Designing a minibinder against a Caudoviricetes dUTP diphosphatase

The starting design was a helical minibinder of 71 residues that rested its second and third helices against strands and loops of a dUTP diphosphatase from Caudoviricetes. Everything said here about structures and binding comes from computed models, not from measurement.

Target sequence: MALPVLKIKKLTEKAQLPLKMTKGAAGLDLFVSENVTLFPRRVTKVRTGLAVSIPKGYHGELHIRSSWGKRGIRLANCTGIVDSDYRGEVIMYLNNDNSSDTFWLKEGTRVAQLILVKDPPFSIKEVETLDETERGEGGFGSTDEKEKK

Starting binder sequence: GLEGFDLTPEQREVVRALLEAVEKKEYSKELAKRINRLFSAVYDSGNDALYEAFIPYMEAFFQGFFEAQNQ

The predicted pose of the binder on its target:
Amino acid sequence: MALPVLKIKKLTEKAQLPLKMTKGAAGLDLFVSENVTLFPRRVTKVRTGLAVSIPKGYHGELHIRSSWGKRGIRLANCTGIVDSDYRGEVIMYLNNDNSSDTFWLKEGTRVAQLILVKDPPFSIKEVETLDETERGEGGFGSTDEKEKK
Amino acid sequence: GLEGFDLTPEQREVVRALLEAVEKKEYSKELAKRINRLFSAVYDSGNDALYEAFIPYMEAFFQGFFEAQNQ
């Protein structure tokens, strides 16, 4: 019944500990550790200056904050995954989808958030056949046709 | 440098204006937009070598541009 602990190591003096901005926030805001410029149509490496130890049985998810997402800034890999055994710096690769706007991430800007998510246990088994389902090989709205009536 | 590239007249003028702005530390939003549009057009052209050659110029201009806005 011990509360899982997110352990955090600052890798530079400019790094700031992650912050939960409200009691109800799902994640922790991450701070940019050095000034960086986001040029149009370019993926840019953005550092936090932090290494984290995600508690066993969890993984971290990195999500762009909505204030930056609506400006056309996104994680290049959409959602960043931080595994519980990763000990390197938390680094974000941000894409600027704009064609005519350049943005400056000043040191201390909150650009993304880290959310801890529980890992379900599972195993992997190769099989030659799969059971049949109503969805089958359908996807991408394949069951929408049942709503025609 | 850019000396190994055949720049269009528009590209040459934007680079000239960029270098003048950096030297004089006089930055305008209109010039920033011109620079960004040109950079995006180079990206769209698929000329990767020219795209990468522009990066240091973009960095020099926008570092000064943003610093001037923050005093």

Helix 2 made mostly polar contacts: its K33, N36 and S40 met the target's stretch from S99 to T102, while its Y43 and D44 met the target's R41. Helix 3 laid M58, E59 and F62 against the target's F39, reached the target's R42 with E52 and I55, and met the target's W104 with F66 and N70. Each trial was compared with the baseline, the best design up to that point, and all swaps were in the binder.

Trial 1. Three swaps were made in helix 3: Y to R at position 51, F to L at position 62 and F to Q at position 66. Y51 had grazed the target's P40, R41 and R42, F62 had rested on its F39 and T102, and F66 had covered its T102, F103 and W104. The variant was predicted to bind far worse, and no reliable pose emerged. Losing aromatic surface and placing a positive charge near the target's arginines could both have hurt, but the effects could not be separated.

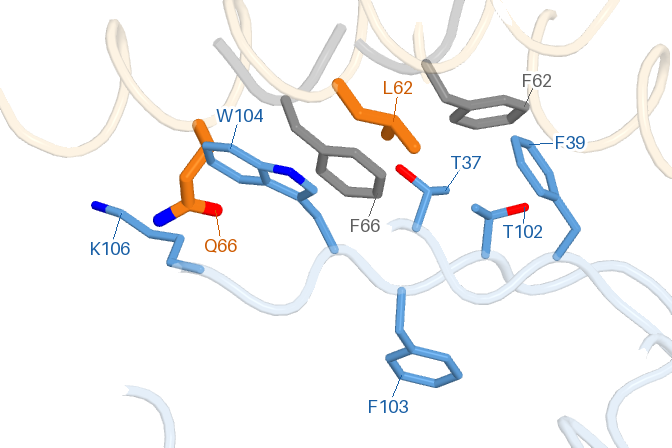
The swaps F to Q at position 66 and F to L at position 62 near the target's F39, T102, F103 and W104, with old side chains in gray, new ones in orange and target residues in blue. Throughout, dashed lines are the polar contacts of just the one model drawn; the text counts only contacts that most of the models share.

Trial 2. Helix 2 received N to D at position 36 and Y to E at position 43. N36 had touched the target's P40, S100 and D101, hydrogen bonding to the S100 backbone and to T102; Y43 had leaned on the target's R41. The modelled interaction got much weaker, with no dependable placement of the binder. Aspartate lacks asparagine's hydrogen bond donor and would bring a negative charge close to the target's D101, a plausible cause, although the swap at 43 may have contributed.

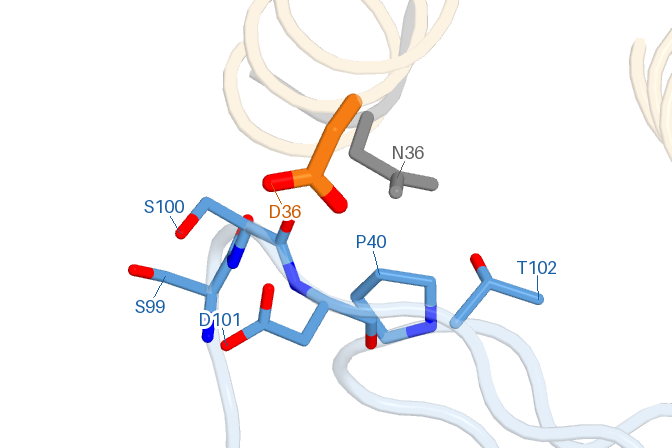
N to D at position 36, laid onto the earlier design's pose beside the target's S100, D101 and T102.

Trial 3. The only swap was K to Q at position 33, where the helix 2 lysine had formed a salt bridge with the target's D101. The design ranked about the same, so the baseline stayed. Glutamine made no lasting contact with the target, suggesting that the salt bridge had added little, as is common for charge pairs exposed to water.

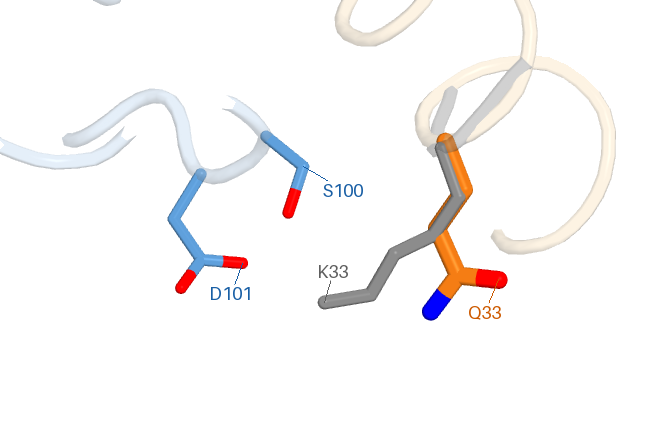
K to Q at position 33, near the target's S100 and D101.

Trial 4. S to Q at position 40 was paired with E to Q at position 67. S40, in helix 2, had sat against the target's S99 and hydrogen bonded to its backbone, while E67, in helix 3, had only brushed the target's W104. The pair was predicted to destabilize the complex severely, and the pose became uncertain. Glutamine may have been too long for the space the serine occupied, though neither swap was tested alone.

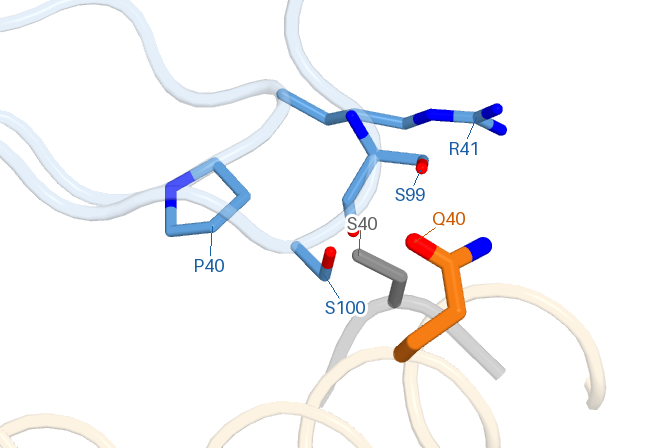
S to Q at position 40, among the target's P40, R41, S99 and S100.

Trial 5. F to I at position 66 replaced the helix 3 ring that lay across the target's T102, F103 and W104. This swap was predicted to diminish binding sharply, leaving no trustworthy pose. Isoleucine is also hydrophobic, so that property alone seemed insufficient. This patch probably needed the reach and flat face of a ring, which the glutamine of trial 1 also lacked.

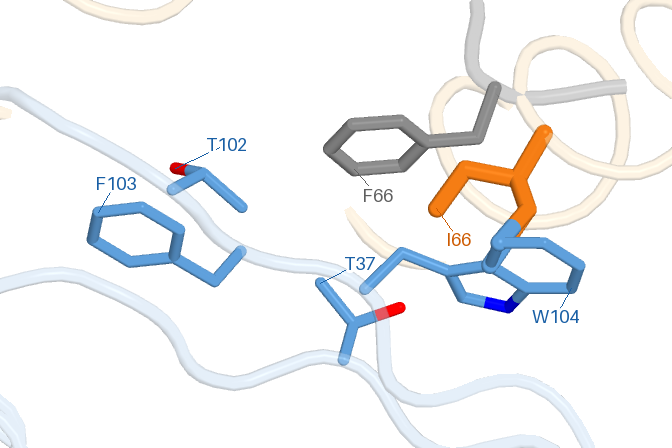
F to I at position 66, facing the target's T102, F103 and W104.

Trial 6. L to M at position 7 came with S to A at position 40. L7 lay in a loop with no regular target contact, and S40 had hydrogen bonded to the backbone of the target's S99. The variant was predicted to bind better and became the baseline. M7 still made no steady contact, but the backbone of A40 now hydrogen bonded to the target's R41, and the binder's Y51 gained a hydrogen bond to the target's R42. The small, helix-favoring alanine may have let the binder settle toward these arginines, although a share for M7 could not be excluded.

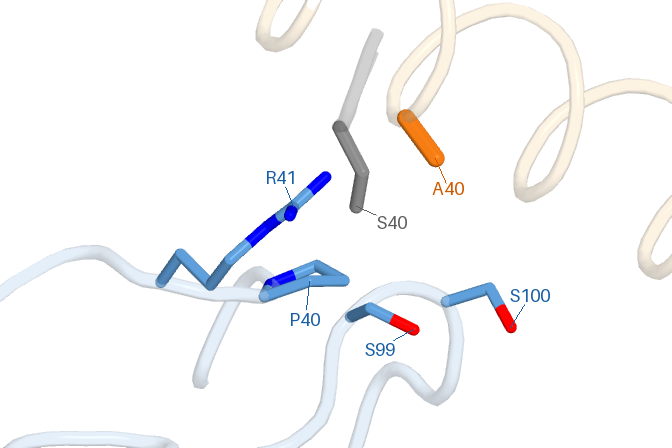
S to A at position 40, with the target's P40, R41, S99 and S100.

Trial 7. Y to F at position 51 removed the hydroxyl from the helix 3 tyrosine that hydrogen bonded to the target's R42. The design ranked far worse and had no convincing pose. Since the ring remained, the result pointed to the hydroxyl as an important polar link to this part of the target.

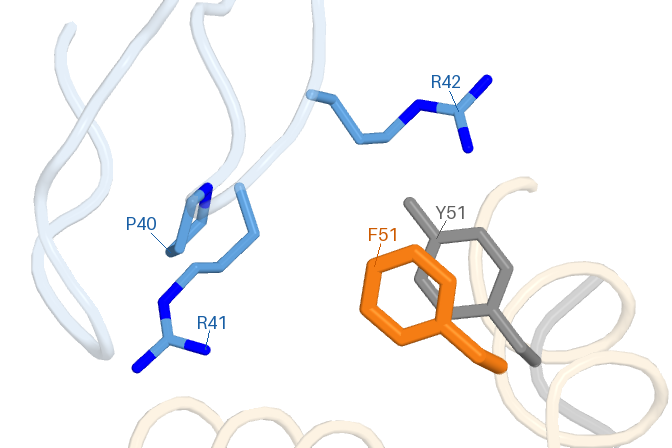
Y to F at position 51, beside the target's P40, R41 and R42.

Trial 8. Next came E to H at position 52, a helix 3 glutamate that only skimmed the target's R42 in the baseline. Predicted binding was much worse, and the binder could not be placed reliably. So light a contact did not explain the size of the loss. However, E52 had formed a salt bridge with that arginine in the starting design, and its negative charge may have mattered even at a distance.

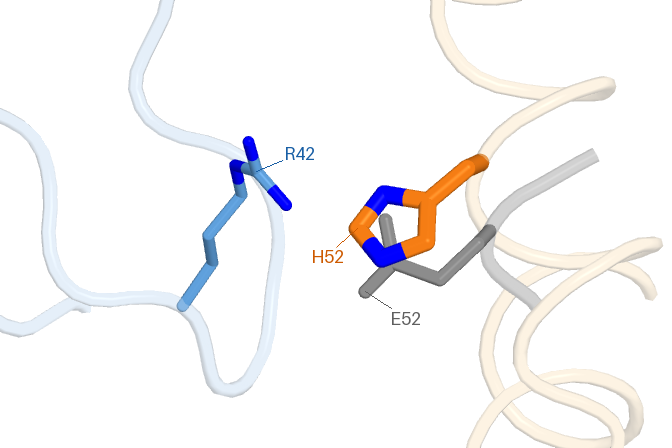
E to H at position 52, near the target's R42.

Trial 9. A to S at position 40 was combined with Q to P at position 63. The backbone of A40 had hydrogen bonded to the target's R41, whereas Q63, in helix 3, had no consistent contact. The modelled interaction weakened greatly, and no clear pose remained. Serine had been tolerated in the starting design, making proline the likelier cause: it lacks a backbone NH and could have distorted the helix between the binder's F62 and F66.

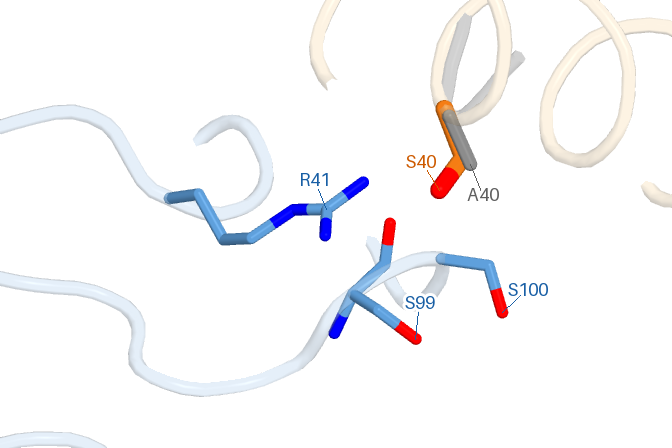
A to S at position 40, laid onto the earlier design's pose near the target's R41, S99 and S100.

Trial 10. The swaps were N to Q at position 36, E to F at position 59 and F to L at position 62. N36 had hydrogen bonded to the target's S100 backbone and T102. E59 and F62 had both lain against the target's F39, with F62 also touching its T102. Together the swaps were predicted to destabilize the complex heavily, and the pose was left unresolved. A longer amide might have overshot its partners, and a ring at 59 might have been a poor substitute for one at 62, but no single cause could be assigned.

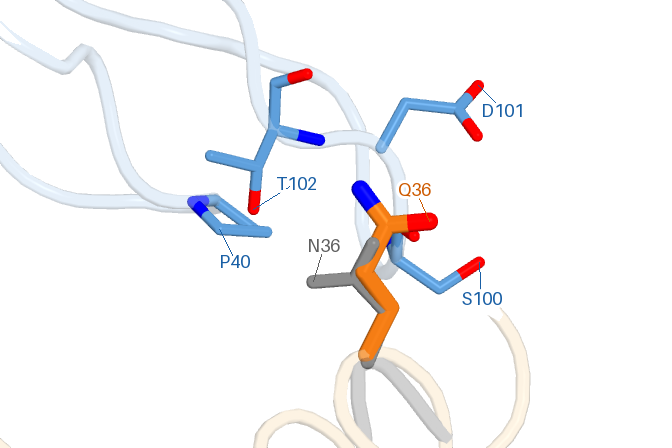
N to Q at position 36, laid onto the earlier design's pose by the target's S100, D101 and T102.

Trial 11. M to L at position 58 changed a helix 3 side chain that pressed on the target's F39. The variant ranked worse and was set aside. Leucine still touched the same ring, so the contacts alone did not account for the decline. Methionine's longer, unbranched chain may simply have fitted it more closely.

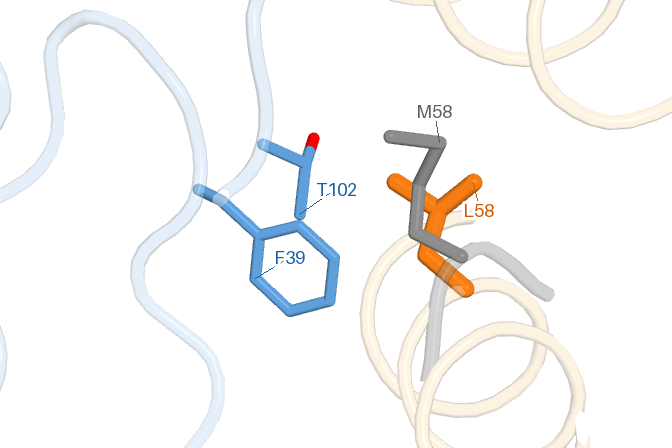
M to L at position 58, with the target's F39 and T102.

Trial 12. Y to W at position 51 accompanied E to S at position 52. Y51 had hydrogen bonded to the target's R42, which E52 touched lightly. This design was predicted to bind far worse and found no credible pose. It gave up both the hydroxyl and the negative charge, and trials 7 and 8 suggested that either loss could have been enough.

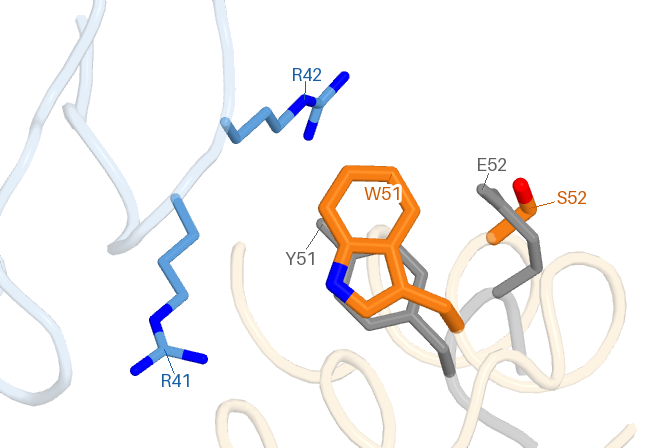
Y to W at position 51 and E to S at position 52, near the target's R41 and R42.

Trial 13. Y to K at position 43 replaced the helix 2 ring that leaned on the target's R41. The swap was predicted to boost binding and was carried into the baseline. Lysine lay against the same arginine. The binder's K33 regained its salt bridge with the target's D101, and its N36 again touched the target's P40 and D101. Meanwhile, the binder's A40 and Y51 lost their hydrogen bonds, and its N70 left the target's W104. This mixed exchange gave no clear explanation, and charge attraction to arginine could not be one. Perhaps a flexible chain fitted alongside it more easily than a ring.

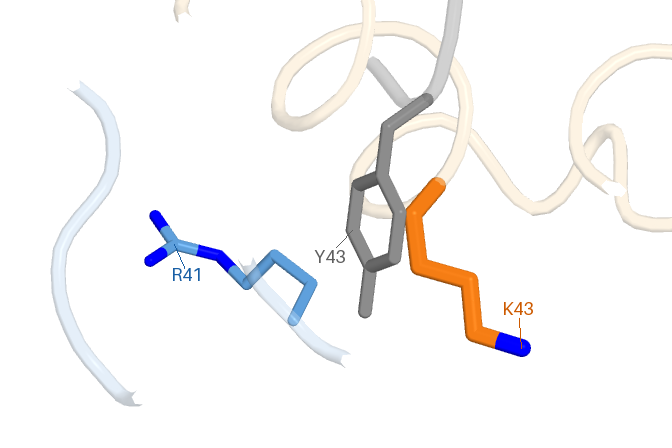
Y to K at position 43, alongside the target's R41.

Trial 14. Position 58, where methionine packed against the target's F39, was swapped from M to T. The modelled interaction became far weaker, without a well-defined pose. Threonine is short, polar and less suited to helices. Taken with the smaller penalty for leucine, this suggested that the target's ring needed a long, nonpolar partner here.

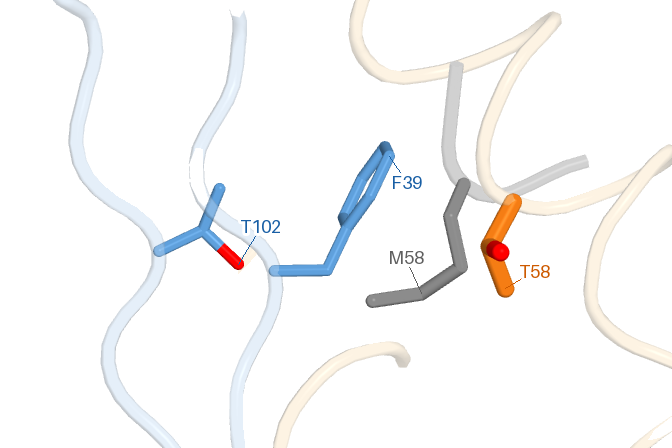
M to T at position 58, near the target's F39 and T102.

Trial 15. N to Y at position 36 was made together with F to V at position 62. N36 had nestled among the target's P40, S100 and D101, hydrogen bonding to the S100 backbone and T102, while F62 had spanned the target's F39 and T102. The design ranked much worse, and its placement was unreliable. Tyrosine could have crowded the polar site and valine could have left a gap, with either or both responsible.

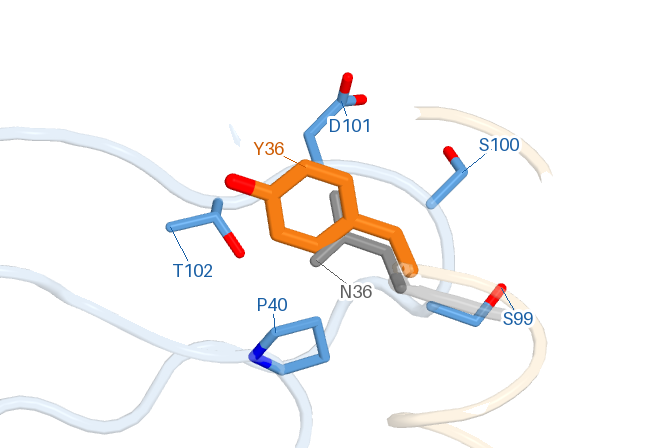
N to Y at position 36, laid onto the earlier design's pose among the target's P40, S100, D101 and T102.

Trial 16. F to H at position 62 exchanged one ring for another where helix 3 met the target's F39 and T102. The swap was predicted to diminish binding greatly, and no secure pose was found. Histidine is smaller and more polar, so the site appeared to want a large, nonpolar ring. The earlier variants with leucine or valine here fitted that reading, though they carried other swaps.

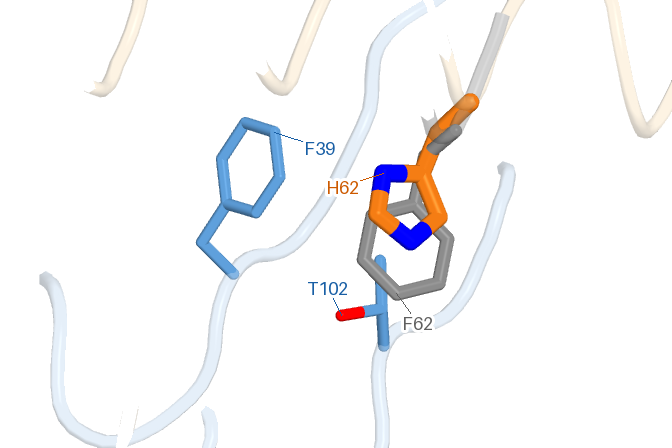
F to H at position 62, by the target's F39 and T102.

Trial 17. Helix 2 took three swaps: I to A at position 35, F to L at position 39 and S to A at position 45. I35 and S45 had no persistent target contact, while the binder's F39 had rested on the target's F39 and P40. The variant was predicted to bind better and became the baseline. Neither alanine made steady contact, and L39 only grazed the target's F39 and P40. The backbone of the binder's A40 again hydrogen bonded to the target's R41, its Y51 packed against the target's R42, and its I55 reached the target's F39. The binder's K33 lost its salt bridge, and its N36 drew away from the target's P40 and D101. A smaller residue at 39 may have let the helices reseat, and alanine at 45 may have steadied helix 2, but no swap could be credited individually.

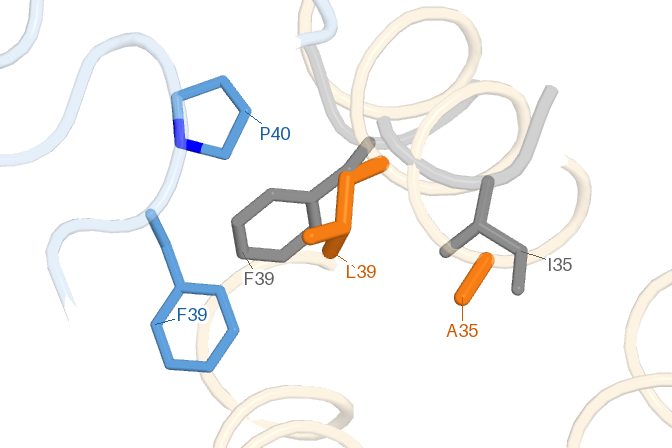
F to L at position 39 and I to A at position 35, with the target's F39 and P40.

The best design overall came from trial 17 and was predicted to bind far better than the start, with a confidently modelled interface. It carried M7, A35, L39, A40, K43 and A45.

Final binder sequence: GLEGFDMTPEQREVVRALLEAVEKKEYSKELAKRANRLLAAVKDAGNDALYEAFIPYMEAFFQGFFEAQNQ

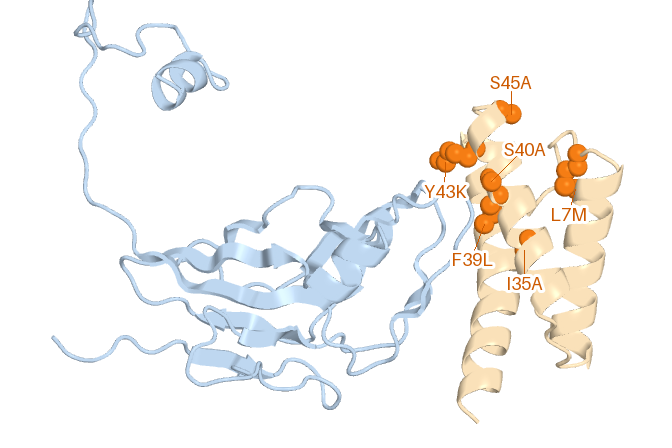
The whole final complex, with the target in pale blue, the binder in pale orange and side chains that differ from the start as orange spheres.

The predictions favored a binder whose helix 3 covered the target's exposed aromatic residues. That meant methionine at 58 and phenylalanine at 62 against the target's F39, flanked by the binder's I55 and E59, and phenylalanine at 66 across the target's T102, F103 and W104, with the binder's E67 and N70 also touching that tryptophan. Shorter or more polar replacements at 58, 62 and 66 all fared worse.

Around the target's arginines, the predictions favored polar partners. In the final model, the binder's Y51 hydrogen bonded to the target's P40 backbone and packed on its R42, while the binder's E52 and D44 formed salt bridges with the target's R42 and R41, respectively. Lysine was preferred to tyrosine at 43, where it lay along the target's R41 and hydrogen bonded to its backbone. Asparagine at 36, bonding to the target's S100 backbone and T102, and a small residue at 40 also appeared desirable, though that evidence came from combined swaps. The salt bridge from position 33 seemed dispensable. The models argued against removing the hydroxyl at 51 or the charge at 52 and, less directly, against bulky residues at 36 or 40 and proline within helix 3.